The starting design is an 89-residue minibinder set against the cyclin-dependent kinases regulatory subunit from Sar.

Target sequence: MNYSSQIDYSDKYYDETYEYRHVTLPKELSKQITPGKLLSEKEWRQLGIRMSLGWEHYATHKPEPNILLFRRPLGTDGTTGQVNPELARMQREQFRKQYGLA

Starting design: MTRDLRVTLENGATRPVRAERRGDTVVLTNAPYTVSFILTRFFKLNFDHEPTADDLADYLREAEAPFERRGNTFHAILPSGHRVVIEMR

None of these binders has been made or tested, and all structures and binding outcomes are computed.

From the binder's first helix, Phe37 rests on target His22, His61, Ile67 and Leu69, while Arg41 forms a salt bridge with target Glu64. The second helix lies against a target loop, where binder Tyr59 hydrogen-bonds to target His61 and covers target Pro63. Elsewhere, binder Tyr33 reaches from a loop to target Tyr14, Asp15, Phe95 and Tyr99. This design is the first reference, and each candidate is built on and compared with the reference of the moment.

The first candidate changes two binder loop residues, Pro79 to Trp and Ser80 to Val, and is predicted to bind worse than the reference. The proline only grazes the target, whereas the tryptophan lies against target Tyr13 and Tyr58. The valine keeps serine's contact with target Tyr20, but binder Tyr33 loses target Tyr99. Added bulk here may unsettle packing elsewhere.

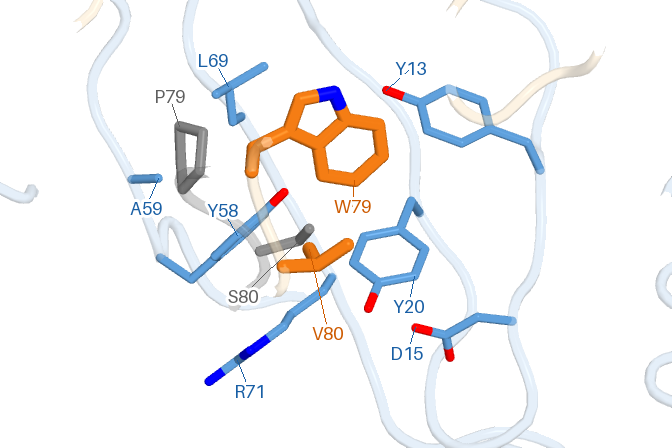
Binder edits Pro79 to Trp and Ser80 to Val near target Tyr13, Tyr20 and Tyr58, with old side chains gray, new ones orange and target residues blue. Here and below, any dashes link polar atoms that lie close in one sampled model; only those that persist from model to model count as bonds in the text.

Tyr59 to Lys with Ala63 to Ser, in the binder's second helix, is computed to be far weaker than the reference. Both original residues touch target Pro63, and the tyrosine also holds target His61. The candidate cannot be placed reliably on the target, so its contacts are unknown, though losing the aromatic ring is a plausible cause.

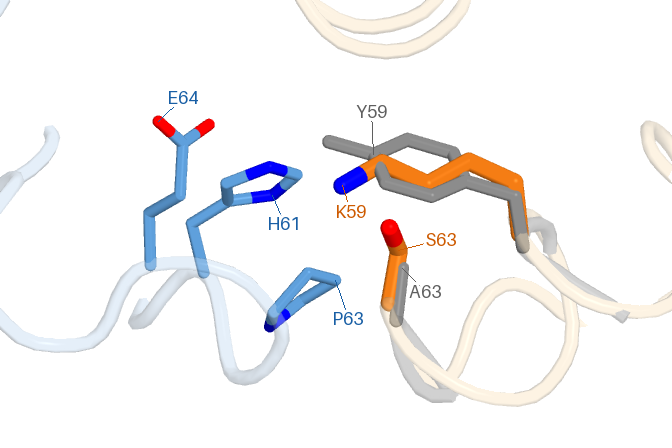
Binder edits Tyr59 to Lys and Ala63 to Ser, overlaid on the reference pose beside target His61, Pro63 and Glu64.

Changing Arg15 to Trp in the binder's second strand and Arg41 to His in its first helix greatly reduces predicted affinity. Position 15 trades a hydrogen bond to the backbone of target Tyr99 for packing against that residue. Position 41 trades its salt bridge with target Glu64 for a hydrogen bond and packing. Either lost arginine could be responsible.

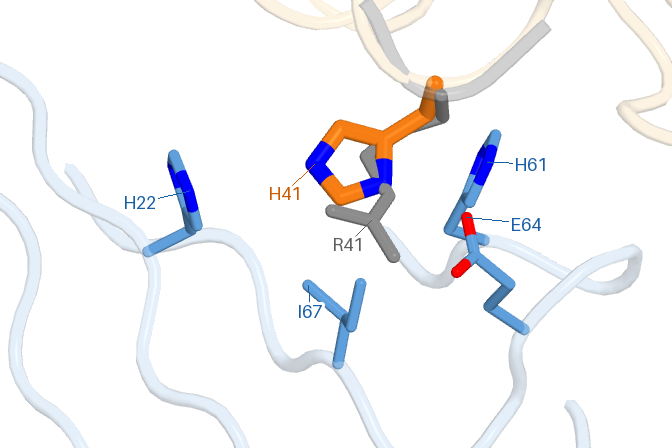
Binder edit Arg41 to His with target His22, His61, Glu64 and Ile67.

With Pro32 to Met and Arg41 to His on the binder, modelled binding goes down. The loop methionine leans on target Tyr99, which proline hardly reaches, but neighbouring binder Tyr33 loses target Tyr14 and Tyr99. Histidine, usually uncharged, again offers target Glu64 a hydrogen bond in place of a salt bridge. Suspicion falls on this shared edit, although neither candidate isolates it.

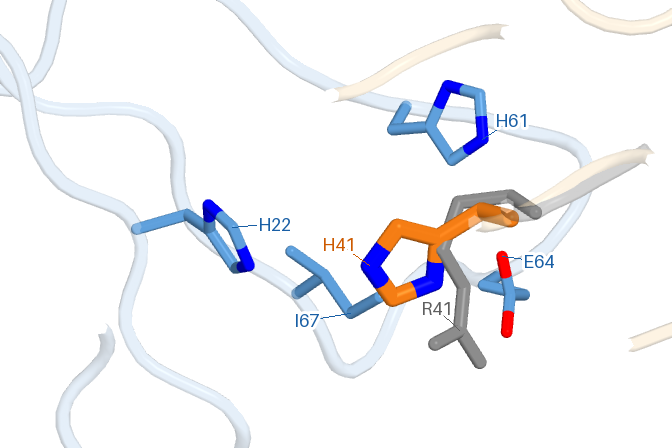
Binder edit Arg41 to His beside target Glu64 and Ile67.

The binder's Phe37 to Thr variant looks, in prediction, far worse than the reference. The ring that spans target His22, His61, Ile67 and Leu69 is gone, and no dependable pose emerges. A small, polar threonine probably cannot cover this patch of rings and aliphatic side chains.

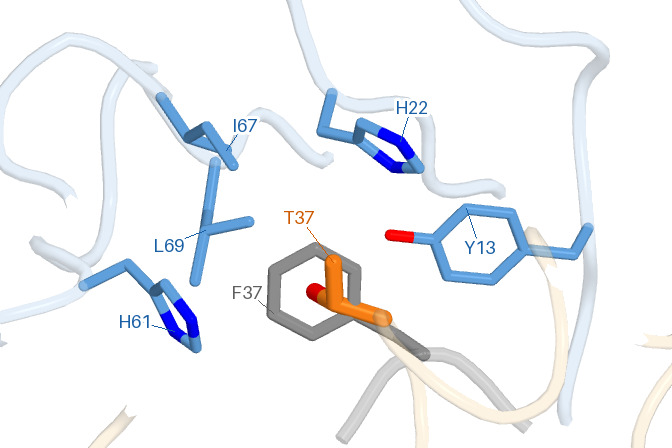
Binder edit Phe37 to Thr with target His22, His61, Ile67 and Leu69.

Against the reference, a binder carrying Tyr33 to Phe and Phe37 to Trp is predicted to be stronger. The tryptophan keeps target His22, His61 and Leu69 while giving up Ile67, and its broader ring may fill the patch better. Position 33 now lies against target Tyr13 and hydrogen-bonds through its backbone to target Tyr99, which binder Leu9, Asn11 and Pro32 also engage. The credit cannot be divided from this candidate alone, and both edits enter the new reference.

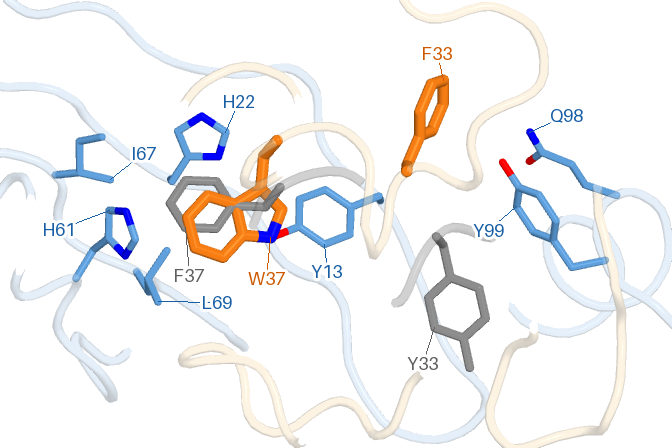
Binder edits Tyr33 to Phe and Phe37 to Trp with target Tyr13, His22, His61, Leu69 and Tyr99.

Ala13 to Tyr in the binder's second strand, with Ala31 to Trp in a loop, sharply reduces expected affinity. Both alanines only brush the target. The tyrosine reaches target Tyr99 and Gly100, but the tryptophan finds no lasting partner, and binder Asn11 and Ser80 lose their hydrogen bonds to target Tyr99 and Tyr58. The large rings may displace more than they add.

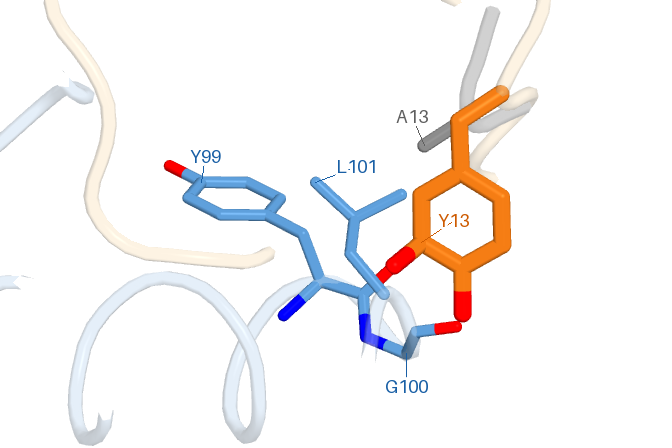
Binder edit Ala13 to Tyr near target Tyr99, Gly100 and Leu101.

Phe33 to Val on the binder sends computed binding down. Valine keeps both the contact with target Tyr13 and the backbone hydrogen bond to target Tyr99. However, binder Thr34 leaves target Tyr13 and binder Asn11 loses its hydrogen bond. Valine branches close to the backbone, which may reshape this loop.

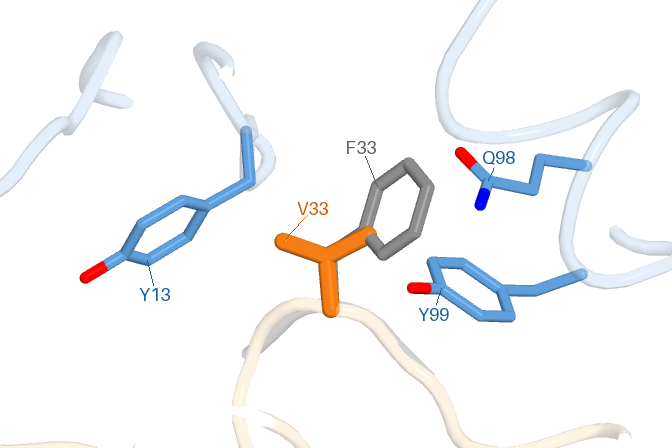
Binder edit Phe33 to Val with target Tyr13, Gln98 and Tyr99.

The Phe33 to Gln variant is modelled as a better binder than the reference. Glutamine makes the same contacts as phenylalanine with target Tyr13 and Tyr99, so these do not explain the gain. A flexible, polar side chain may simply suit this loop. The candidate becomes the reference, carrying Gln33 and Trp37.

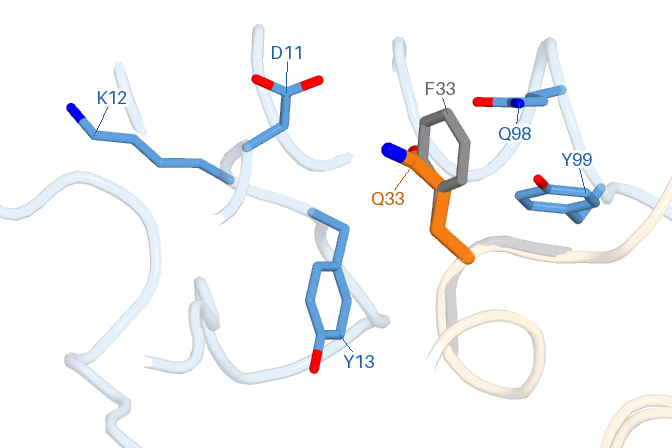
Binder edit Phe33 to Gln with target Asp11, Lys12, Tyr13, Gln98 and Tyr99.

Binder Trp37 to Phe is predicted to be weaker than this reference. The smaller ring regains target Ile67, but binder Ile38 slips off target His61, and the hydrogen bonds from binder Asn11 and Ser80 disappear. This reversal isolates position 37 and suggests that tryptophan helps seat the surrounding interface.

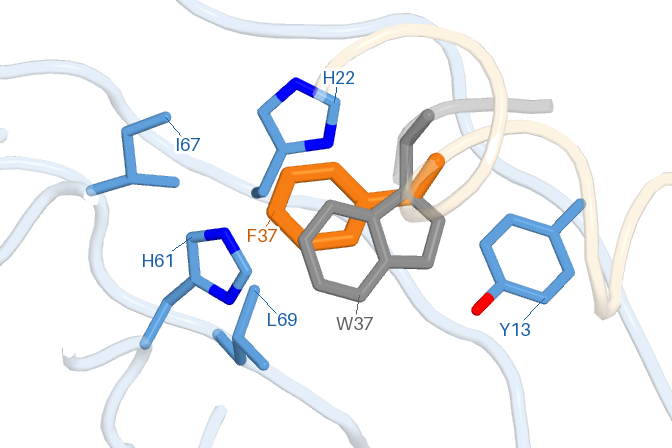
Binder edit Trp37 to Phe with target His22, His61, Ile67 and Leu69.

The Glu64 to Asp edit, in a binder loop, is about neutral for predicted affinity. Both acids touch target Lys62, and the shorter aspartate also forms a salt bridge with it. Such a pair may earn little if water already satisfies both charges. The reference keeps its glutamate.

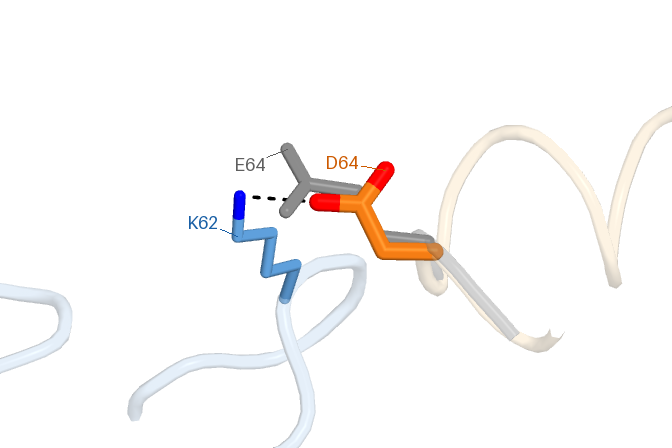
Binder edit Glu64 to Asp beside target Lys62.

With Tyr59 to Asn on the binder, expected binding falls steeply. Tyrosine lies across target His61 and Pro63 and hydrogen-bonds to the histidine, whereas asparagine makes no persistent contact. It can form hydrogen bonds too, but is probably too short to reach.

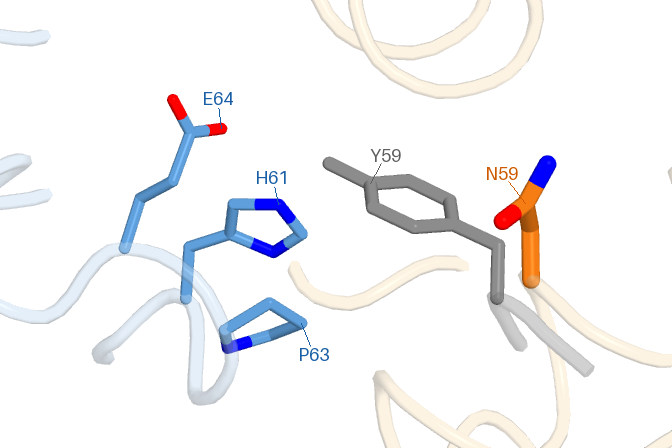
Binder edit Tyr59 to Asn with target His61, Pro63 and Glu64.

The candidate with Ser36 to Ala and Trp37 to Phe, both in the binder's first helix, looks far worse than the reference in the model. Phenylalanine again gains target Ile67 while binder Ile38 loses target His61. The drop exceeds that of Trp37 to Phe alone, which implicates position 36, yet neither serine nor alanine steadily touches the target. The serine may instead support the binder's own structure.

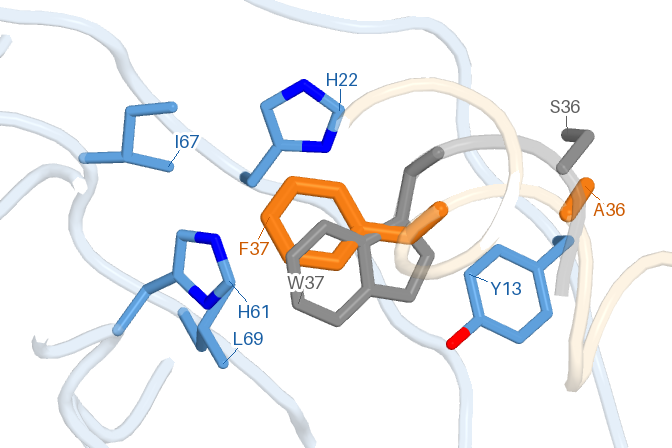
Binder edits Ser36 to Ala and Trp37 to Phe with target His22, His61, Ile67 and Leu69.

Binder Arg41 to Asp is computed to be far weaker than the reference. Aspartate still touches target Ile67 and adds a hydrogen bond to target His61, but it puts a negative charge beside target Glu64, arginine's salt-bridge partner. Turning attraction into repulsion is the likely cost.

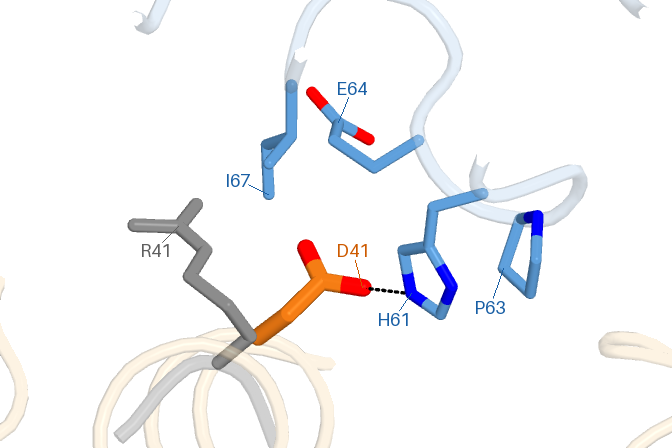
Binder edit Arg41 to Asp with target His61, Glu64 and Ile67.

Together, the binder edits Arg15 to His and Tyr59 to Phe greatly reduce modelled affinity. Histidine loses the hydrogen bond that arginine makes in this reference to the backbone of target Gln98. Phenylalanine stays against target His61 but has no hydroxyl to bond with it, and it no longer covers target Pro63. Either edit, or both, could account for the drop.

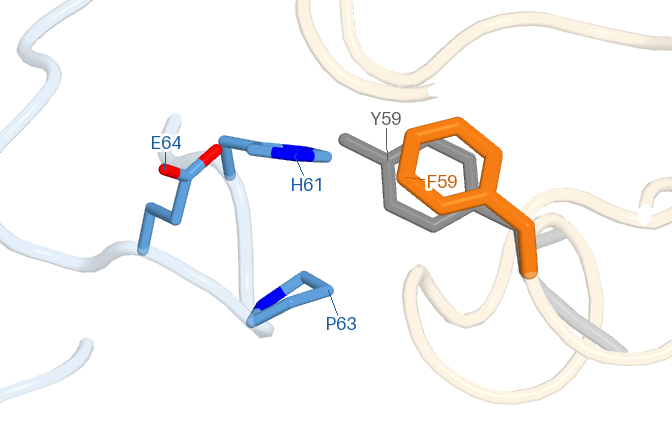
Binder edit Tyr59 to Phe with target His61, Pro63 and Glu64.

Trp37 to Phe with His82 to Leu on the binder takes predicted binding down. From the binder's sixth strand, histidine hydrogen-bonds to target Asp15 and Tyr20, while leucine merely touches the aspartate. Phenylalanine again picks up target Ile67 as binder Ile38 leaves target His61. Trp37 to Phe alone fares similarly, so the cost of the leucine is uncertain.

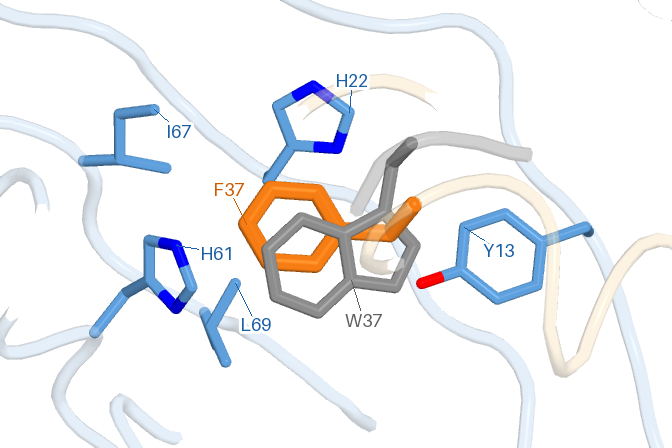
Binder edit Trp37 to Phe near target Tyr13, His22, His61, Ile67 and Leu69.

The best design overall differs from the start by Tyr33 to Gln and Phe37 to Trp. It is predicted to bind far better than the starting design, with a confidently modelled interface.

Final design: MTRDLRVTLENGATRPVRAERRGDTVVLTNAPQTVSWILTRFFKLNFDHEPTADDLADYLREAEAPFERRGNTFHAILPSGHRVVIEMR

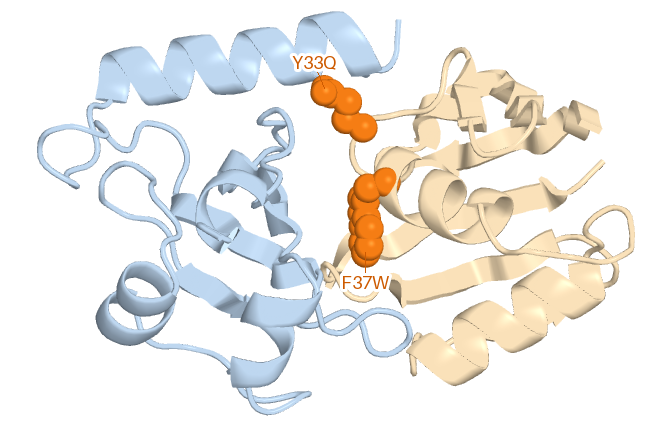
The final complex, with the target pale blue, the binder pale orange and the side chains that differ from the start as orange spheres.

The predictions favor a binder built around target His61 and its neighbours. They prefer a large aromatic at binder position 37, tryptophan over phenylalanine, to cover target His22, His61 and Leu69. They also favor binder Tyr59, which offers both ring and hydroxyl to the target loop, and a positive Arg41 facing target Glu64. At binder position 33, beside target Tyr13 and Tyr99, glutamine does better than phenylalanine or valine. Binder Arg15, Ser36 and His82 seem worth keeping, though they are changed only in paired edits.

The predictions disfavor small side chains at binder positions 37 and 59 and an acid at 41, as well as the bulkier pairs tried at 13 and 31 and at 79 and 80. A new contact on this target is best weighed against those it displaces.